# A helical minibinder for ribosomal RNA small subunit methyltransferase B

The binder covers a mostly helical surface of ribosomal RNA small subunit methyltransferase B from Enterobacterales. Leucines, methionines and a tryptophan make this surface largely hydrophobic, with polar and positively charged residues around its rim.

Target sequence: MKNNYNLRSIAAQTIGQVLDQGQSLSTLLPALNNKISDKDRALLQELCFGTLRVLPQLEWCIQQLMAKPMVGKQRTLHYLLMVGMYQLLYTRIPAHAAWRKRSMARWR

Starting binder, 63 residues: MDKFEEQTLKTLIKLFKYLLKNLKKKIKKNAKKGTPKAKGLNIILKFIKIKIERFIRELEEEE

The two are predicted to dock like this:
Amino acid sequence: MKNNYNLRSIAAQTIGQVLDQGQSLSTLLPALNNKISDKDRALLQELCFGTLRVLPQLEWCIQQLMAKPMVGKQRTLHYLLMVGMYQLLYTRIPAHAAWRKRSMARWR
Amino acid sequence: MDKFEEQTLKTLIKLFKYLLKNLKKKIKKNAKKGTPKAKGLNIILKFIKIKIERFIRELEEEE
């Protein structure tokens, strides 16, 4: 089984449950671990926790680039976009330093 | 690949191509303003543009 699912889609749905339904990652992720291979488990956790950890930065980026927000029926697409933005900006990119001045410094 | 997985990949590619189109428009608008704030934002946006272009290529290779 394990490799027939789209991990980014699962992450987007999980993030939507946290943000829209008030659920916690500590509840949602263990329930998914039995459905996902061990090697993909770490990536799913990285996508979910990482996206939520830098959520204001991702929302700022999307706000700069979208004519209007994705709402209603498009909320899952919005979260899929956020997961993709996280992956391209934070999992392979050293440019994170330019953004940390505003949001990631402990008290800066 | 089942239809859901293929649809998700195609959707992600379309979203980032749409984002790239809007990013290019924003860069041009900021360049016309010419203010220090607009120039500073464009430095960040041009960096994001390069990353999005690479990401789209990677997604298309995943199929």

At the outset, F16 on the binder's first helix lies against target L81, G84, M85 and L88, while binder Y18, L19 and L23 cover the target's L65 and M66. From the second helix, L41 meets target W60, and K51 and F55 meet target L88. The structures and binding effects described here are computed predictions, presumably reasonable but not measured. Each variant is compared with its parent, the best design up to that point.

1. The combination of L12E, K51R and F55Y is predicted to enhance affinity. On the first helix, E12 keeps the leucine's contact with target L80 and adds a hydrogen bond to target N6 and a salt bridge to target R8. On the second, Y55 retains the phenylalanine's packing against target G84, Q87 and L88, reaches A95 and hydrogen-bonds to Q87. Where K51 lay against target L88 and I93, R51 bonds to the L88 backbone, although it approaches the like charge of target R92. The binder shifts, and its E58 loses a salt bridge to that arginine. The new polar bonds plausibly outweigh these costs, but no mutation can be credited alone. All three are carried forward.

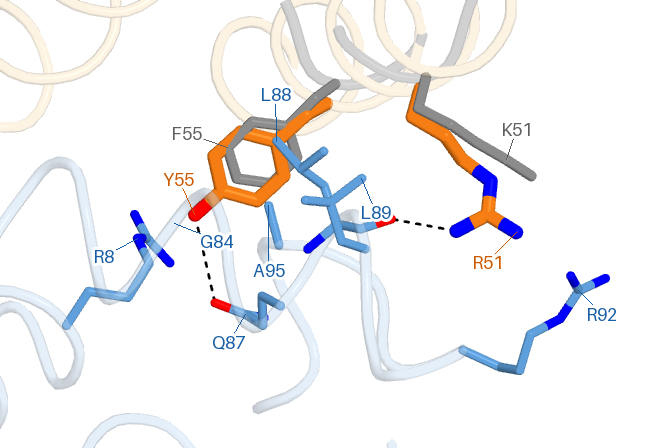
Binder F55Y and K51R near target Q87, L88 and R92, with old side chains gray, new ones orange and target residues blue. Here and below, any dashes link polar atoms that lie close in one sampled model; a bond that most other predictions lack is treated as absent in the text.

2. After I44V, the binder is expected to bind more loosely. I44, on the second helix, has no persistent partner in the parent, whereas V44 rests on target W60, and binder L15 gains contact with target L81. These additions do not explain the loss, and the parent stands.

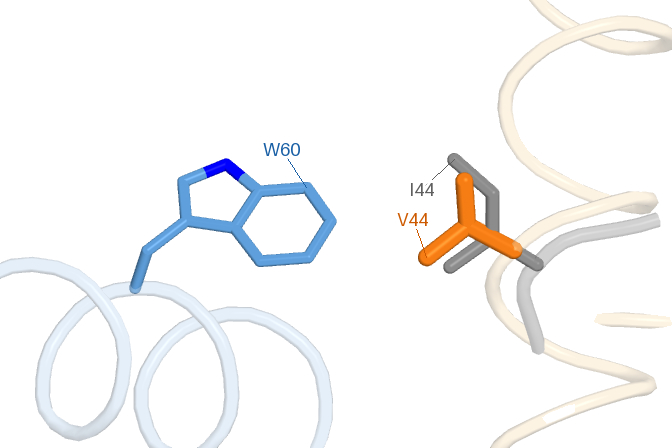
Binder I44V beside target W60.

3. Under E58Q, the modelled interface becomes stronger. E58, on the second helix, touches target P94 and hydrogen-bonds to the backbone of target A95, while Q58 makes no lasting contact. Elsewhere, binder T8 settles against target N6. The mutation removes a negative charge, but the contacts leave the benefit unexplained. This variant becomes the parent.

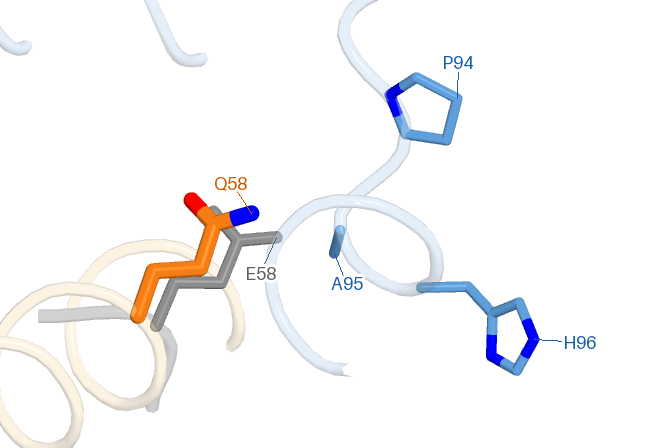
Binder E58Q with target P94, A95 and H96.

4. The binder is altered by R54L, and its predicted grip stays as it was. R54, on the second helix, has no stable contact with the target. The leucine reaches target I93, as does binder R51, which also bonds to the backbone of target T91. This extra packing apparently adds little, and the mutation is not kept.

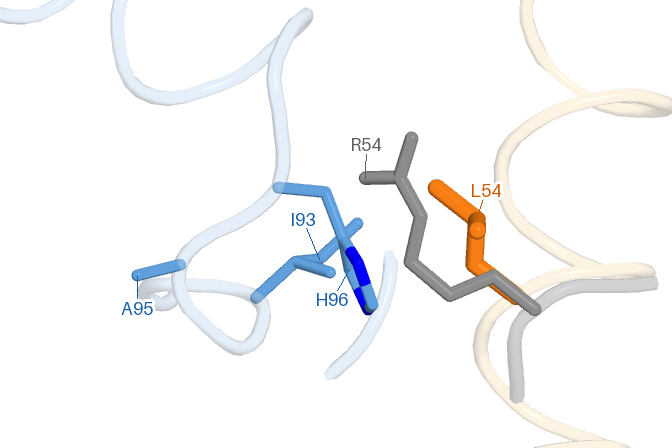
Binder R54L with target I93, A95 and H96.

5. The T8K variant is predicted to bind less strongly. T8, on the first helix, sits against target N6, whereas the lysine only grazes target N6 and S9. A long, charged side chain may fit here less well than a compact threonine. Contacts gained by binder I44 and Q58 do not compensate, and T8 stays.

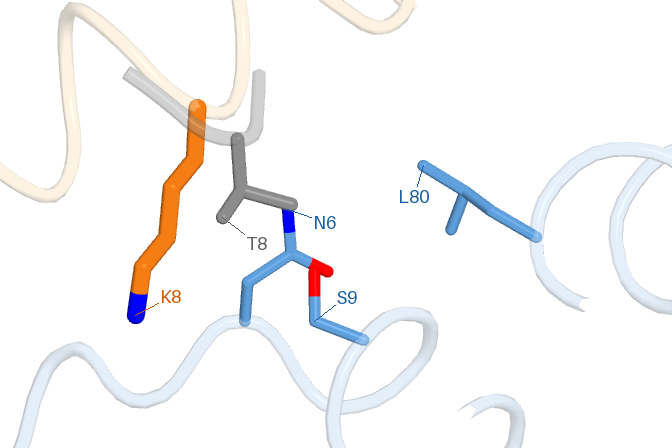
Binder T8K with target N6, S9 and L80.

6. Y55T is predicted to reduce affinity greatly. The parent's tyrosine spans target G84, Q87 and L88 and hydrogen-bonds to Q87; with threonine, the binder cannot be placed reliably. Threonine also has a hydroxyl, but is probably too short to cover the same surface. The parent is retained.

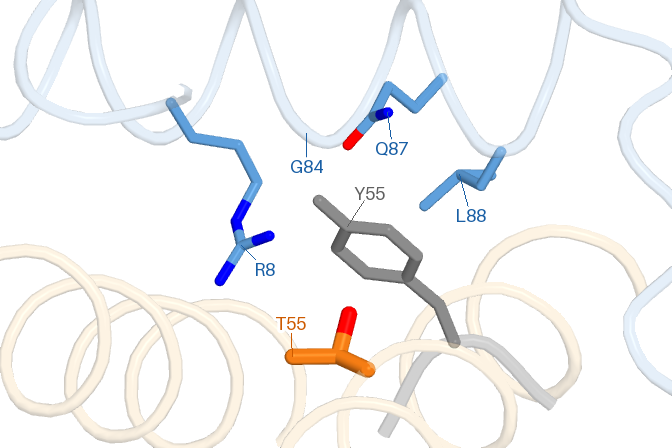
Binder Y55T, laid onto the parent's pose, with target G84, Q87 and L88.

7. After I50E, the binder is expected to bind much as before. Neither side chain at this second-helix position engages the target consistently, which may explain why a charge is tolerated. Binder F47 gains contact with target W99 without evident benefit, and the parent is unchanged.

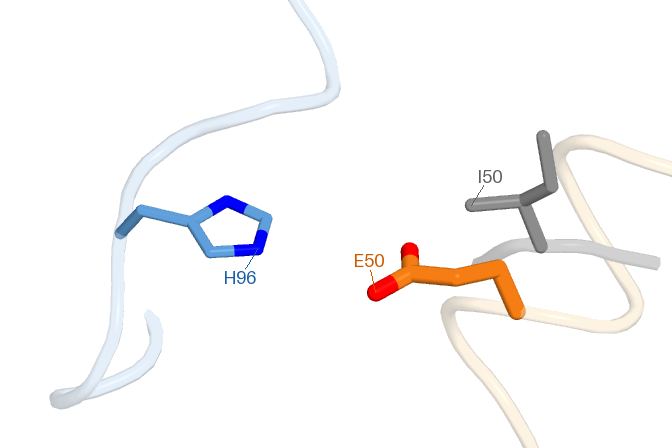
Binder I50E and target H96.

8. Under T8K, I50E and R54L together, the computed interface weakens. K8 lies against target S9, replacing the threonine's contact with target N6, while binder E50 and L54 find no regular partner, like the residues they replace. Since I50E and R54L are each neutral alone and T8K is unfavorable, the lysine is the likely cause. None is adopted.

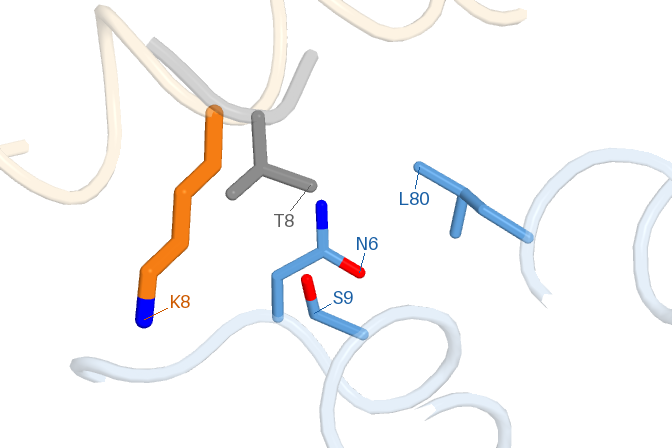
Binder T8K in the combined variant, with target N6, S9 and L80.

9. The binder is altered by L9F, F16L and I48V, and its predicted grip loosens sharply. In the parent, F16 nests among target L81, G84, M85 and L88. Binder L9 only brushes target N6 and R8, and binder I48 target L65 and L89. The variant has no trustworthy bound arrangement. Losing the aromatic ring from the hydrophobic patch is a plausible cause, though the other mutations may contribute. The parent stands.

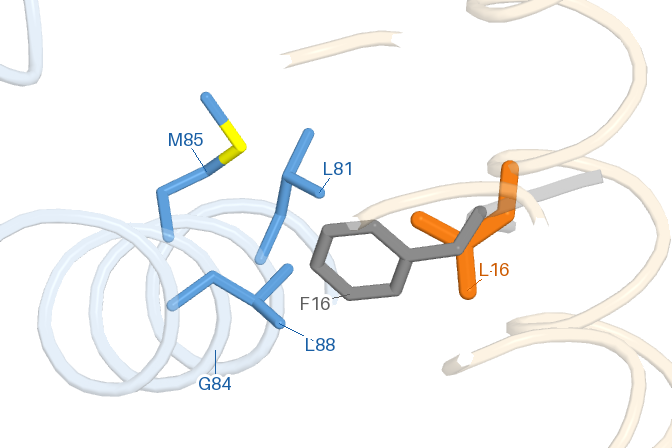
Binder F16L with target L81, G84, M85 and L88.

10. The L23A variant is predicted to bind more strongly. L23, on the first helix, presses against target L65, which the alanine scarcely reaches. One turn along, however, binder K26 now hydrogen-bonds to both the side chain and backbone of target Q64. The smaller residue may give this end of the helix room to form those bonds. L23A is carried forward.

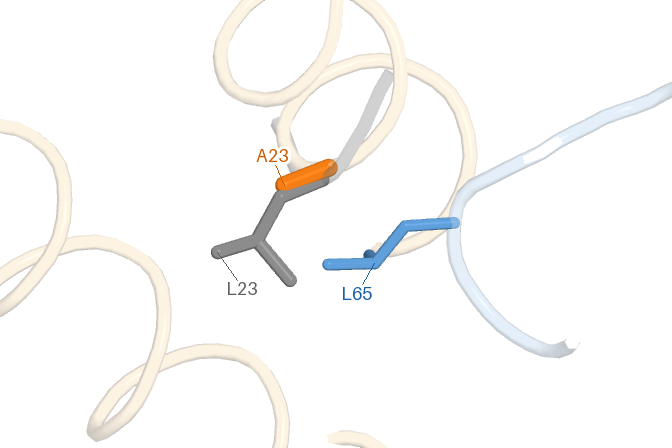
Binder L23A beside target L65.

11. E12D, K26I and I48Y together are predicted to reduce affinity greatly. D12 keeps the salt bridge to target R8 but lacks the glutamate's hydrogen bond to target N6 and its packing on R8 and L80. I26 trades the bonds to target Q64 for contact with target L65. Y48 lies against target W60, C61 and L89, where the isoleucine only skimmed the surface. Binder E62 also loses its salt bridge to target R8. Added packing seems a poor substitute for the lost polar bonds, although the individual effects cannot be separated. The variant is set aside.

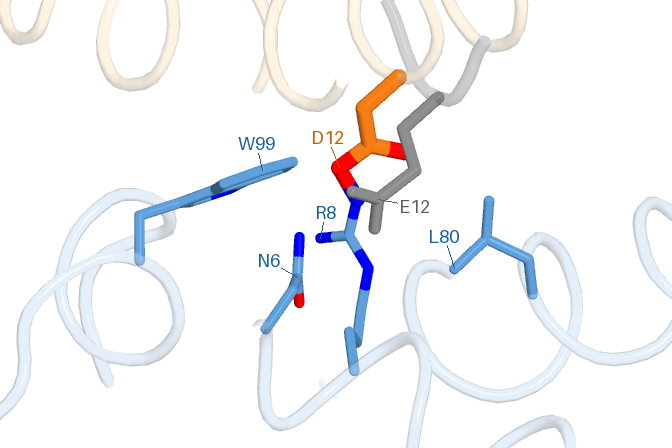
Binder E12D with target N6, R8 and L80.

12. After I50E, E53Q and R54L, predicted binding is about the same. None of the original second-helix residues holds a contact with the target. In the variant, L54 meets target I93, E50 grazes target H96, and Q53 remains free. These positions appear peripheral, and the parent is kept.

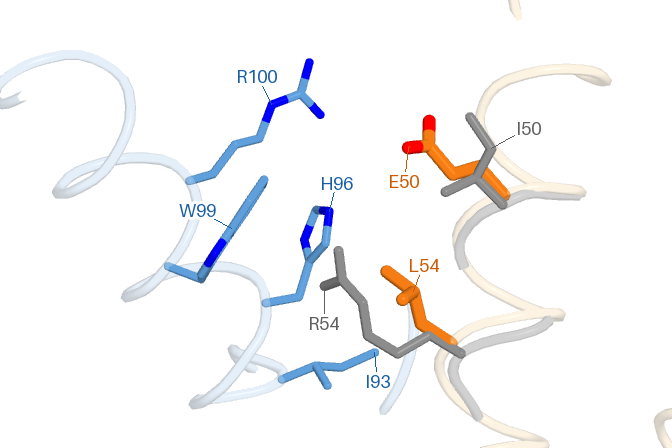
Binder R54L and I50E with target I93, H96, W99 and R100.

13. Under I52M, the modelled interface is neither stronger nor weaker. I52, on the second helix, touches target L88, and methionine preserves that contact while extending to target L65. Either hydrophobic side chain seems adequate, and I52 stays.

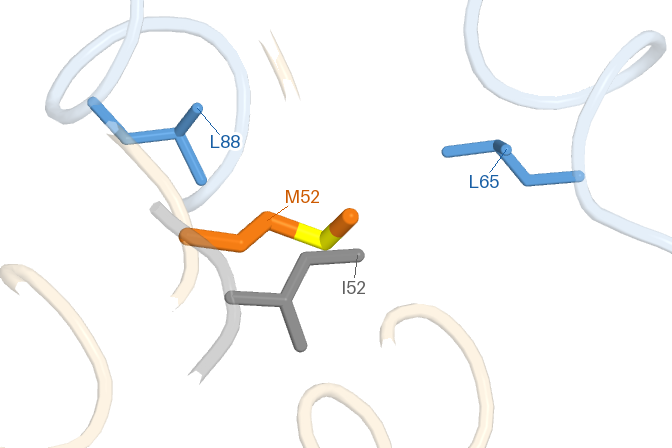
Binder I52M with target L65 and L88.

14. The binder is altered by Y55Q, which loosens its predicted grip. Glutamine still contacts target L88 but loses the tyrosine's packing on target G84 and Q87 and its hydrogen bond to Q87. Binder I52 also parts from target L88. Together with Y55T, this suggests that a polar group cannot stand in for the broad aromatic ring. Y55 is retained.

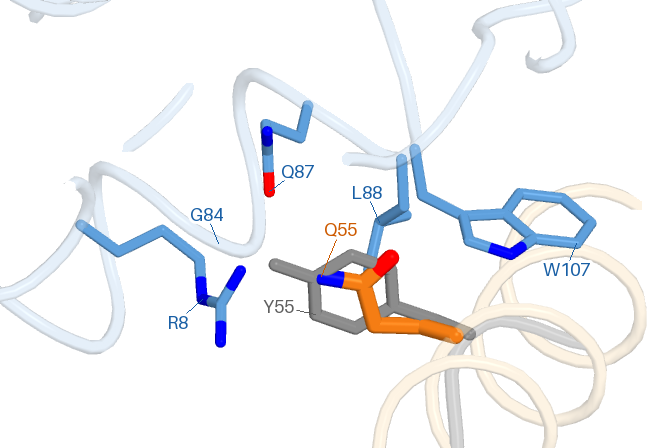
Binder Y55Q with target G84, Q87 and L88.

15. The variant combining F16I, I48F and I52R is predicted to bind far less strongly. In the parent, F16 and I52 both contact target L88, and I48 lightly touches target C61, L65, M85 and L89. No dependable pose emerges for the variant. Loss of the F16 ring, crowding at binder position 48 or a charge beside the hydrophobic patch could each be responsible. The parent is unchanged.

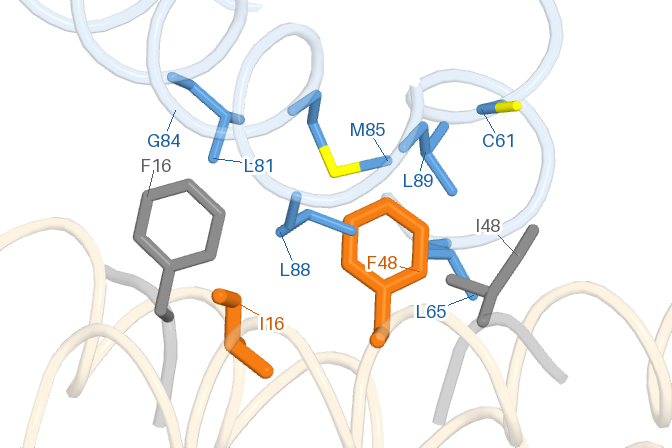
Binder I48F and F16I, laid onto the parent's pose, with target C61, L65, L81, M85 and L88.

16. R54L, now in the parent carrying A23, is predicted to be neutral for affinity. Leucine again reaches target I93 where the arginine has no lasting partner, and binder R51 again bonds to the backbone of target T91. These contacts still seem to contribute little, and the mutation is not kept.

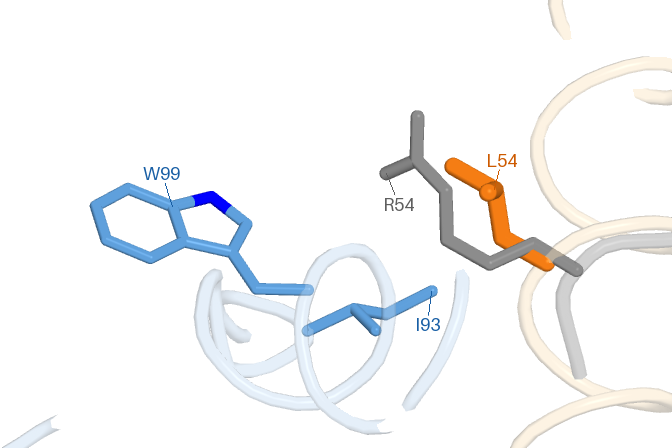
Binder R54L with target I93 and W99.

The best design overall is variant 10, which carries L12E, L23A, K51R, F55Y and E58Q. It is predicted to bind far better than the starting design, and its interface is modelled with confidence.

Final binder: MDKFEEQTLKTEIKLFKYLLKNAKKKIKKNAKKGTPKAKGLNIILKFIKIRIERYIRQLEEEE

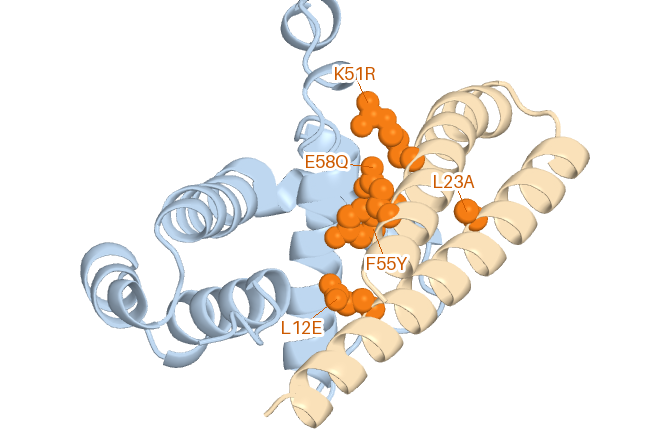
The final complex, with the target pale blue, the binder pale orange and the side chains that differ from the start as orange spheres.

For this target, the predictions favor an aromatic and hydrophobic center bordered by polar bonds. Binder F16 and Y55 cover the target helix around G84 and L88, supported by isoleucine or methionine at binder position 52. The evidence for Y55 comes from single mutations, whereas that for F16 comes only from combinations. Binder Y18 and L19 cover target M66, and binder L41 and I44 cover target W60. At the rim, the favored binder has a compact T8 beside target N6, a glutamate at 12 that reaches target N6 and R8, and R51 bonded to the target's L88 backbone. It also has an uncharged Q58 and a small residue at 23, with K26 bonded to target Q64.

The predictions disfavor lysine at binder position 8, valine at 44 and smaller polar residues at 55, as well as the combinations that remove the F16 ring or replace E12 and K26. Binder positions 50, 53 and 54 tolerate the mutations tried, but even their new contacts bring no predicted gain.